Researcher: The target is an SCP-2 sterol transfer family protein from Actinomycetota.

Target sequence: MEKYPFLSPEWIERVRDIRQAYSVQSDTPSVDVAIRMNQIVTDVPFGDSEVKIYIDSSEGFIDIELGELEDAEITIRIDYETAKSIFVDLDFQVAMTAFMAGKIRVTGDFTKLIALQSAFSPESLSPNEIVAKIKDLTS

Starting minibinder: PSRRARRRHRAQQKRVVALMRRNGLPEHAENIRSAYEILSKKDTGASRFVYELGAETERYFNQ

In silico complex, binder last:
């Protein structure tokens, strides 16, 4: 199975393909969380060592793209390995420990981050198929 | 939430905020304080996660 480094341009494209396939087929939990968020990922092992991505679900479907939103509700600064553990492996114990160690810096509306995390918890229903596909293509 | 649960969560909020401020994380303390105020009004996954985060914070700093 071919795999792509987390947050590489190829990875972003493959994730877009997955999102688009599912947005036609399903409007489930990702539609229920309206968020406009910037992420600044540091210590990236390729390129310029920093990657900026945004997540925008305000229009009824999720966009995840390289770049920055001018009017983001929340901005997160986080290192690459921590981000990978949280968003690919869904290791929320790592997220809690990193947050308490000061390795995750959050500005803006923190409650949006909490709502997003709870939507992808084991208690949530639908994201498992998309999450599994994303995990399978990630190195 | 019950009257007893609300009392417990307010007490937890105060302890967690104080712990984070004492340990040099005042922005995190404010983030958590605001989350308690906004999300604890309903019994949802988000409110339960805030309470779990609070409990984990106490375990982390009181070791």
């Amino acid at each position: 199975m071919e795999k792509y480094p987390f947050l590489s341009p190829e990875w972003i494209e493959r994730v877009r393909d997955i999102r688009q396939a599912y947005s036609v087929q399903s409007d489930t939990p990702s539609v229920d969380v309206a968020i406009r968020m910037n992420q600044i990922v540091t210590d990236v092992p390729f390129g310029d060592s920093e990657v900026k991505i945004y997540i925008d679900s305000s229009e009824g479907f999720i966009d995840i793209e390289l770049g920055e939103l001018e009017d983001a509700e929340i901005t997160i600064r986080i290192d690459y390995e921590t981000a990978k553990s949280i968003f690919v492996d869904l290791d929320f114990q790592v997220a809690m420990t990193a947050f308490m160690a000061g390795k995750i810096r959050v500005t803006g509306d923190f409650t949006k981050l909490i709502a997003l995390q709870s939507a992808f918890s084991p208690e949530s229903l639908s994201p498992n198929e998309i999450v599994a596909k994303i995990k399978d293509l990630t190195s | 939430p019950s009257r007893r649960a609300r009392r417990r969560h307010r007490a937890q909020q105060k302890r967690v905020v104080a712990l984070m401020r004492r340990n040099g994380l005042p922005e995190h303390a404010e983030n958590i304080r605001s989350a308690y105020e906004i999300l604890s009004k309903k019994d949802t996954g988000a409110s339960r996660f805030v309470y779990e985060l609070g409990a984990e914070t106490e375990r982390y700093f009181n070791q």

Modeller: All structures and binding effects here are computational predictions, with no experimental measurements behind them.

Researcher: The first mutant is Phe61→Ile, in binder helix 3, where phenylalanine rests against target Met100. Is it an improvement or a regression?

Modeller: A predicted regression, so the starting design remains the parent, meaning the best design so far. The mutant has no reliable bound arrangement. A shorter, branched side chain may cover Met100 less well than the ring.

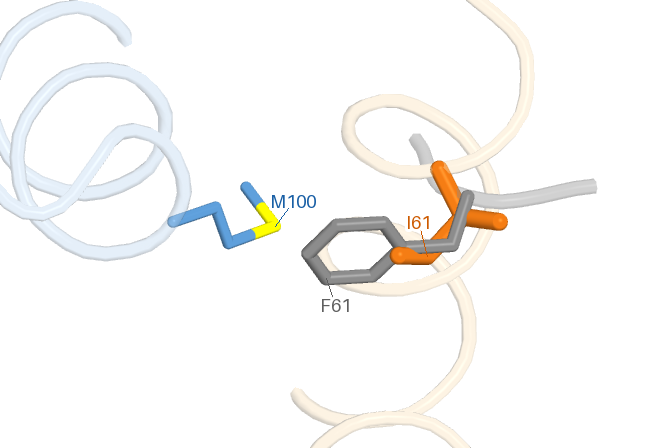
Phe61→Ile is overlaid on the parent's pose, with the old side chain gray, the new one orange and target Met100 blue. Here and below, any dashes link polar atoms that lie close in one sampled model; the description keeps to bonds found in a majority of the models.

Researcher: Binder Arg48, also in helix 3, forms a salt bridge with target Glu123. How would you classify Arg48→Ala?

Modeller: Neutral for predicted affinity, and the parent keeps arginine. Ala48 makes no lasting target contact, while binder Leu53 gains one with target Phe110. The salt bridge may contribute little, or the new packing may offset its loss.

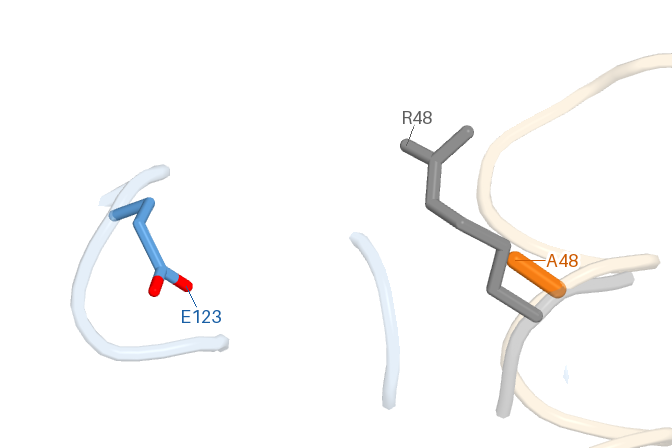
Arg48→Ala is shown with target Glu123.

Researcher: Glu56 in binder helix 3 hydrogen-bonds to target Gln93 and lies against Met96 and Met100. Would Glu56→Leu be worth keeping?

Modeller: No, predicted binding declines, and the binder's placement becomes uncertain. Leucine could suit the methionines, but it cannot form the hydrogen bond, which may explain the loss.

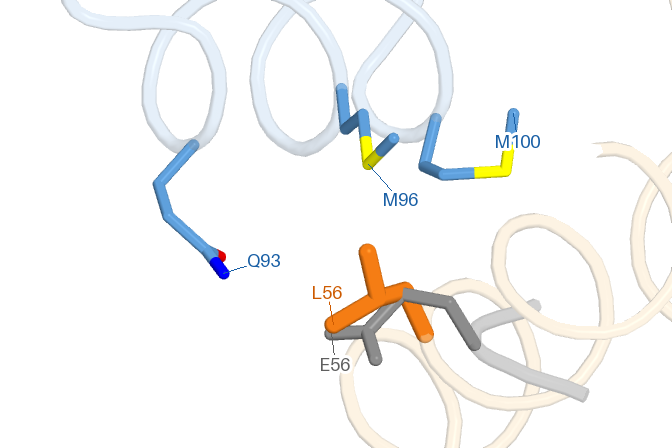
Glu56→Leu is shown with target Gln93, Met96 and Met100.

Researcher: Next door, binder Thr57 touches target Met100. Does Thr57→Lys improve on the parent or fall behind it?

Modeller: It falls behind in the predictions, with no dependable pose. A long, charged side chain is probably a poor substitute for compact threonine against a nonpolar methionine.

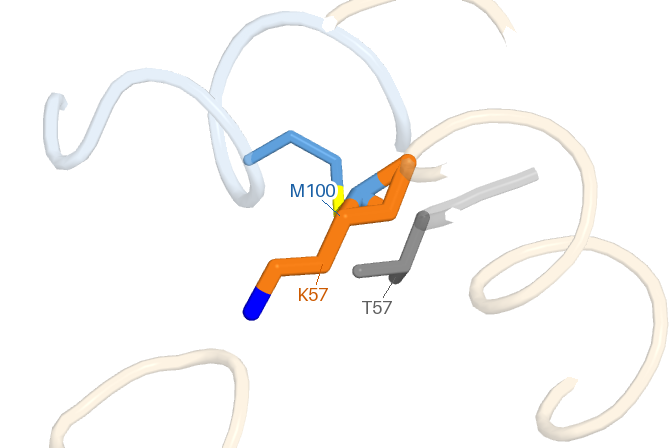
Thr57→Lys is shown with target Met100.

Researcher: Phe49→Val and Glu52→Arg come together in binder helix 3. Phe49 contacts target Met96, Ile114 and Gln117, while Glu52 only grazes Met96. Is the pair affinity-enhancing, affinity-reducing or neutral?

Modeller: Affinity-enhancing, as modelled, so this mutant becomes the parent. Val49 sits against target Ile114, Gln117 and Ser118, Arg52 lies against Met96, and binder Leu53 reaches target Phe110. The smaller valine may let the helix settle while arginine's long stem takes over at Met96, but neither edit can be credited alone.

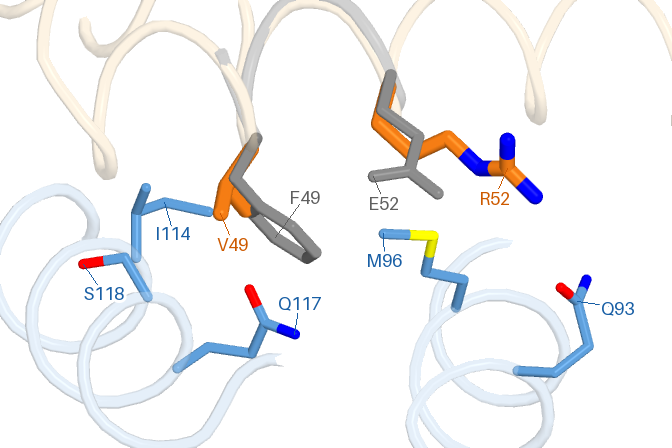
Phe49→Val and Glu52→Arg are shown with target Gln93, Met96, Ile114, Gln117 and Ser118.

Researcher: Leu25, in a binder loop, now just brushes target Met100 and Gly102. Is Leu25→Gly worth adopting?

Modeller: No, predicted binding drops sharply, and no convincing complex emerges. Such light contacts don't explain so large a loss. Glycine may loosen the loop that positions the neighbouring helices.

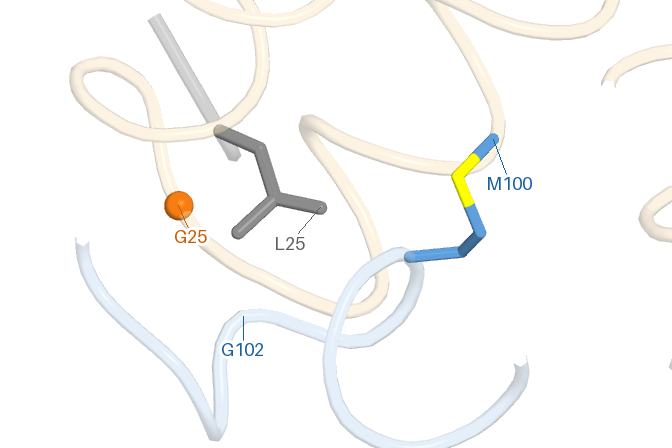
Leu25→Gly is shown with target Met100 and Gly102.

Researcher: Binder Glu56 still bonds to target Gln93 and touches Met96 and Met100. Is Glu56→Trp a step forward or back?

Modeller: A large step back in predicted binding, with no trustworthy placement. The indole may be too bulky here. Since leucine also loses ground, this position seems to prefer a flexible side chain with a polar tip.

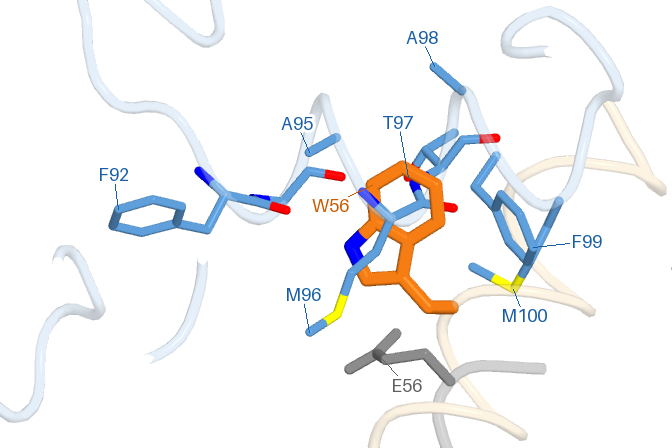
Glu56→Trp is overlaid on the parent's pose, near target residues including Gln93, Met96 and Met100.

Researcher: At the end of binder helix 3, Tyr60 leans on target Met100 and Phe61 now only skims it. How do you classify Tyr60→Trp with Phe61→Trp?

Modeller: Affinity-reducing in the predictions, so neither is kept. Trp60 contacts target Thr97 and Met100, Trp61 still only skims Met100, and binder Glu56 loses its hydrogen bond to target Gln93. The larger rings may nudge the helix out of position, though their effects can't be separated.

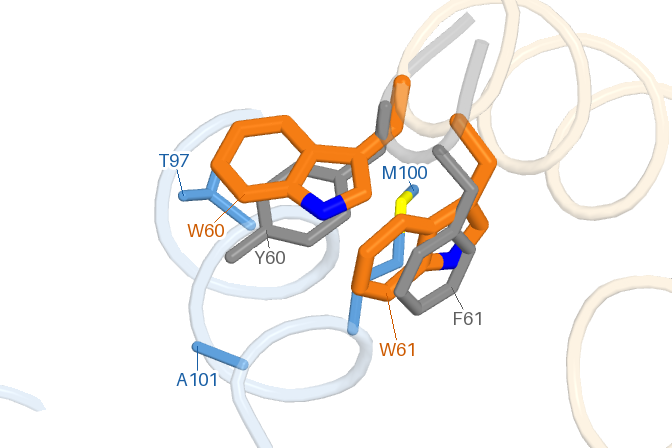
Tyr60→Trp and Phe61→Trp are shown with target Thr97, Met100 and Ala101.

Researcher: Ala46 in binder helix 3 lightly touches target Ile114, Ala115 and Ser118. Would you keep Ala46→Ser?

Modeller: No, computed binding falls steeply, and the pose is unresolved. A hydroxyl may be costly beside this largely nonpolar patch, and serine favors helices less than alanine does. The contacts alone don't account for the size of the effect.

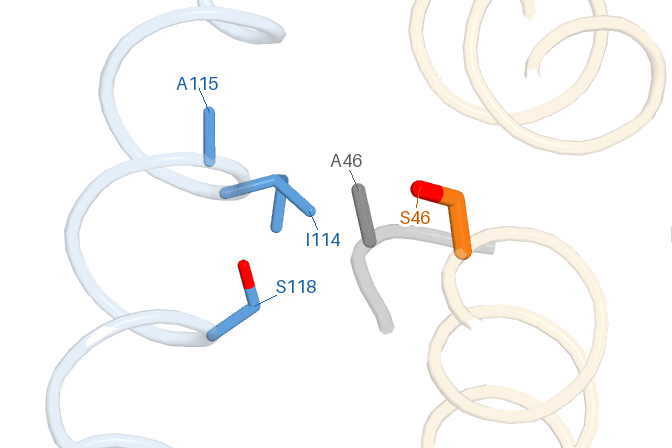
Ala46→Ser is overlaid on the parent's pose beside target Ile114, Ala115 and Ser118.

Researcher: Met20 in binder helix 1 meets target Phe99. Is Met20→Phe an improvement or a regression?

Modeller: A large predicted improvement, and Phe20 joins Val49 and Arg52 in the parent. It contacts both target Phe99 and Met100. Binder Asn31 gains a hydrogen bond to the backbone of target Val106, while binder Ile32 loses contact with Phe99. The broad, rigid ring probably fills this hydrophobic patch better than methionine.

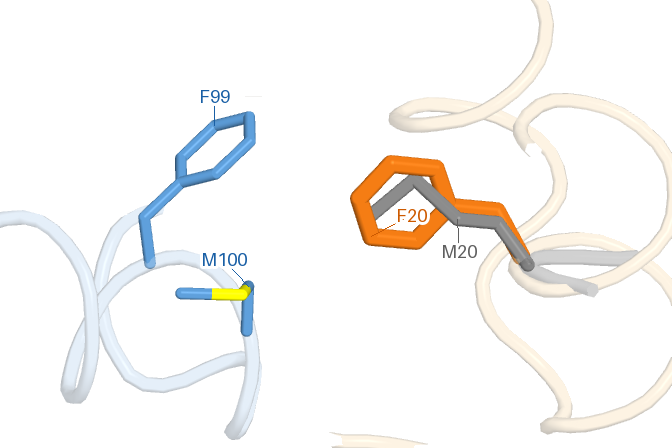
Met20→Phe is shown with target Phe99 and Met100.

Researcher: In this parent, binder Tyr60 covers target Met100 and Ala101. Which class does Tyr60→Arg fall into?

Modeller: Strongly affinity-reducing, by prediction. Arg60 hardly reaches target Thr97 and Ala101, and the binder shifts. Its Leu25 meets target Arg105 and its Glu27 hydrogen-bonds to target Thr107, but its Phe20 leaves Phe99 and Met100, and its Leu39 leaves target Thr111. Tyrosine's ring seems to help hold the whole binder in register.

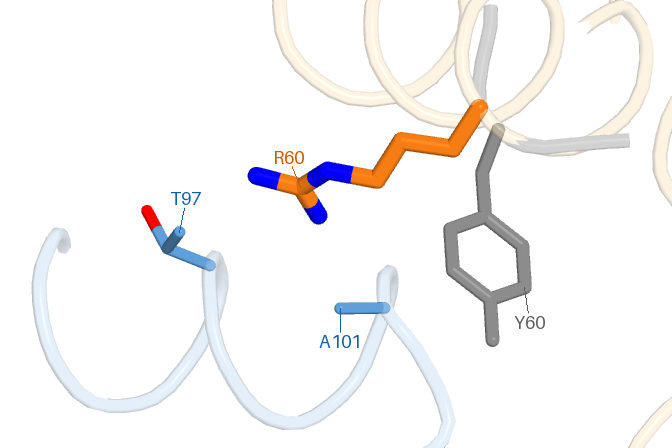
Tyr60→Arg is shown with target Thr97 and Ala101, with the parent overlaid on the mutant's pose.

Researcher: Leu53 in binder helix 3 sits against target Phe99 and Phe110. Is Leu53→Ile worth keeping?

Modeller: Not especially; predicted binding barely changes, so leucine stays. Ile53 contacts target Met96 instead, while binder Phe20 loses target Phe99 and binder Glu56 loses target Met100. An equally sized aliphatic side chain may simply redistribute the packing.

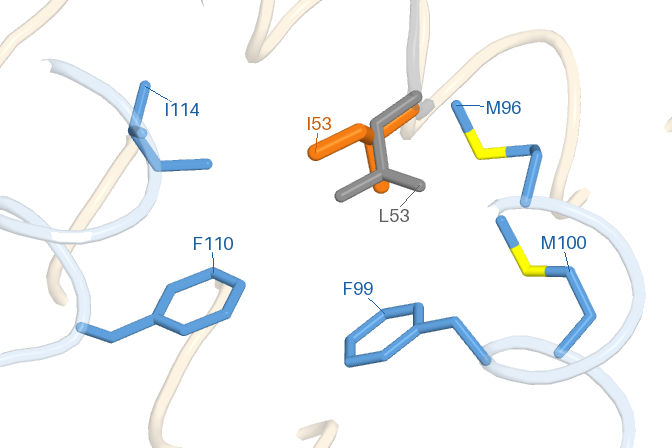
Leu53→Ile is shown with target Met96, Phe99, Met100, Phe110 and Ile114.

Researcher: Binder Leu25 now touches target Gly102. Asn31, in binder helix 2, bonds to the target's Val106 backbone and contacts Phe110. Is Leu25→Tyr with Asn31→Lys a gain or a loss?

Modeller: A large predicted loss. Tyr25 meets target Met100, and Lys31 keeps Phe110 but lacks the backbone bond. The binder moves, gaining contacts through its Phe20, His28 and Ile32, while its Val49 and Val50 leave target Ile114 and its Arg52 leaves target Met96. The missing bond may let it slip, but either edit could be responsible.

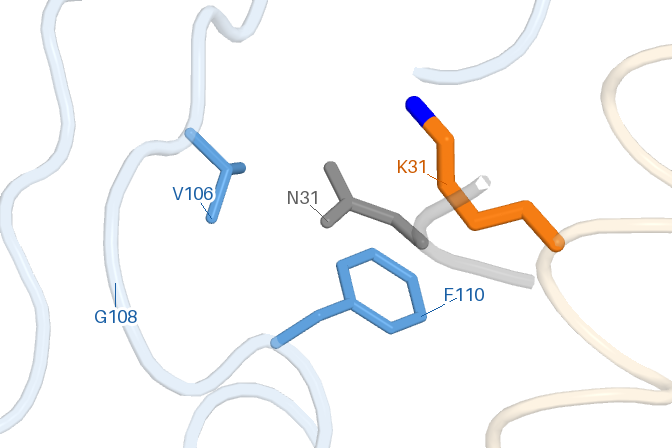
Asn31→Lys is shown with target Val106, Gly108 and Phe110.

Researcher: Binder Phe20 lies against target Phe99 and Met100. How would you classify Phe20→Tyr?

Modeller: Strongly affinity-reducing in the model, with no well-defined bound position. Tyrosine adds only a hydroxyl, which would probably be crowded or buried without a partner. That fits methionine being tolerated here and phenylalanine preferred.

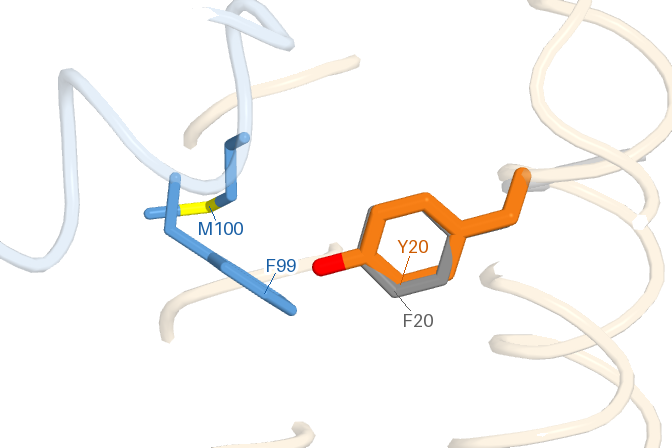
Phe20→Tyr is overlaid on the parent's pose beside target Phe99 and Met100.

Researcher: Ala35 in binder helix 2 touches target Phe110. Should Ala35→Lys be adopted?

Modeller: No, expected binding declines sharply, and the binder cannot be placed reliably. Alanine likely lets the helix approach Phe110 closely, leaving little room for a long, charged side chain.

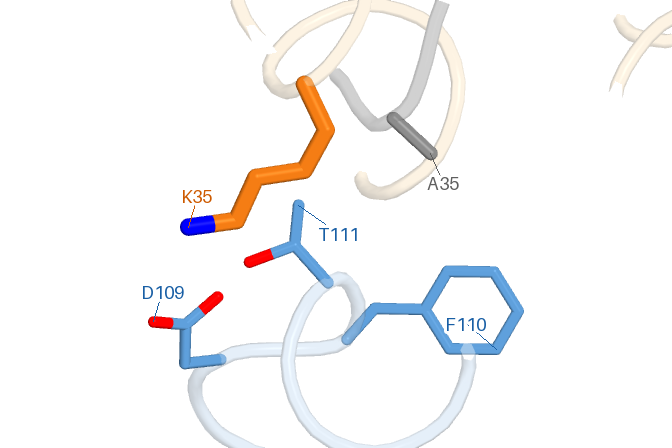
Ala35→Lys is overlaid on the parent's pose beside target Asp109, Phe110 and Thr111.

Researcher: His28 in binder helix 2 rests on target Phe99 and hydrogen-bonds to its backbone. Is His28→Trp an improvement or a regression?

Modeller: A large predicted regression. Trp28 touches target Phe99, Ile104, Val106 and Phe110, but makes no backbone bond. Binder Asn31 also loses its bond to Val106, binder Phe20 loses Phe99, and binder Val50 loses target Ile114. The big ring seems to gain its contacts at the expense of the surrounding fit.

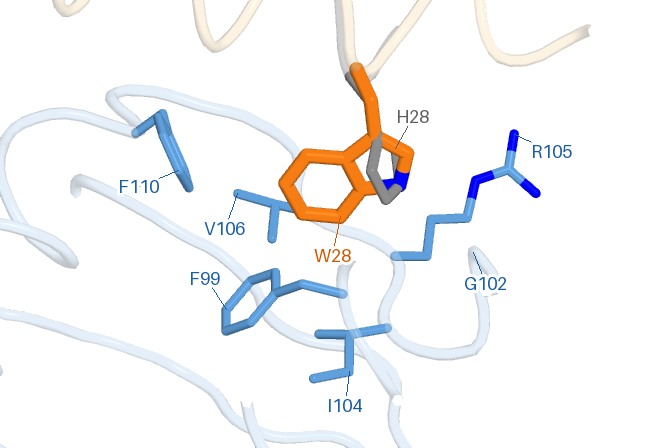
His28→Trp is shown with target residues including Phe99, Ile104, Val106 and Phe110.

Researcher: The parent therefore keeps His28, with its packing and backbone bond at target Phe99. How would you classify His28→Gln?

Modeller: Affinity-enhancing in the predictions, and it is carried forward. Gln28 still touches Phe99 but bonds to the backbone of target Ile104, and binder Glu27 gains a salt bridge with target Arg105. A slim, flexible amide probably reaches the backbone more comfortably than histidine, without tryptophan's crowding.

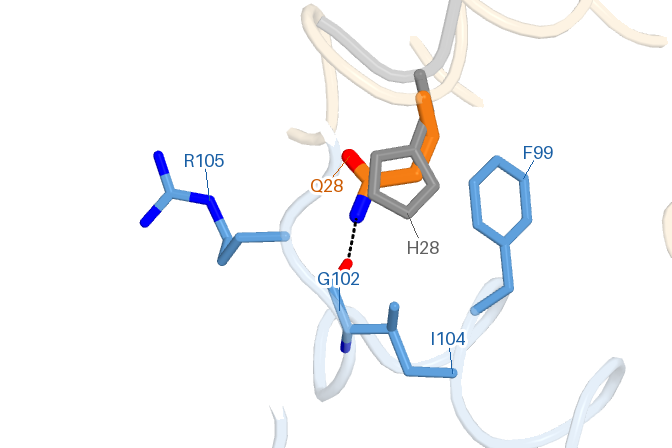
His28→Gln is shown with target Phe99, Gly102, Ile104 and Arg105.

Researcher: Which design is best overall?

Modeller: The one carrying Met20→Phe, His28→Gln, Phe49→Val and Glu52→Arg. Its predicted binding is far better than the starting design's, and its interface is modelled with confidence.

Final sequence: PSRRARRRHRAQQKRVVALFRRNGLPEQAENIRSAYEILSKKDTGASRVVYRLGAETERYFNQ

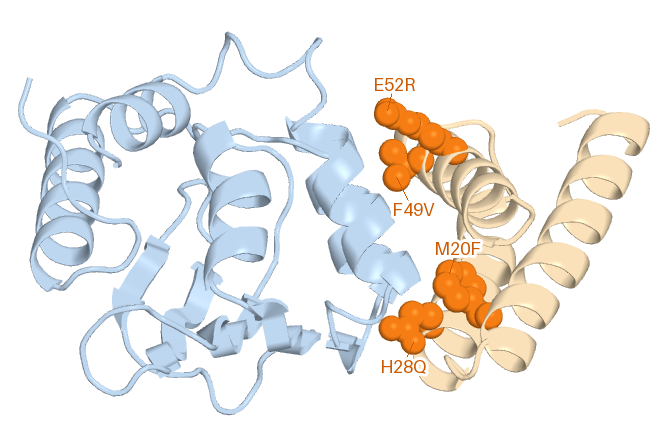
The final complex is shown with the target pale blue, the binder pale orange and the side chains that differ from the start as orange spheres.

Researcher: What does this target want from a binder?

Modeller: The predictions favor closely fitted nonpolar packing over target Met96, Phe99, Met100, Phe110 and Ile114. On the binder, that means phenylalanine at 20, leucine or isoleucine at 53, and small alanines at 35 and 46, with Ile38 and Leu39 covering target Thr111. Binder Val49 and Arg52 are favored as a pair. Around target Met100, the binder's Glu56, Thr57, Tyr60 and Phe61 fare better than the replacements tried.

They also favor hydrogen bonds to the target's backbone beside that patch, from binder Gln28 to Ile104 and from binder Asn31 to Val106. The case for salt bridges is weaker: binder Glu27's is never tested alone, and binder Arg48's appears dispensable.

The predictions argue against adding hydroxyls at binder positions 20 and 46, long positive side chains at 35, 57 and 60, tryptophan at 28 and 56, or glycine at loop position 25. Even on this hydrophobic surface, extra bulk seems to help only where it fits and leaves the backbone hydrogen bonds within reach.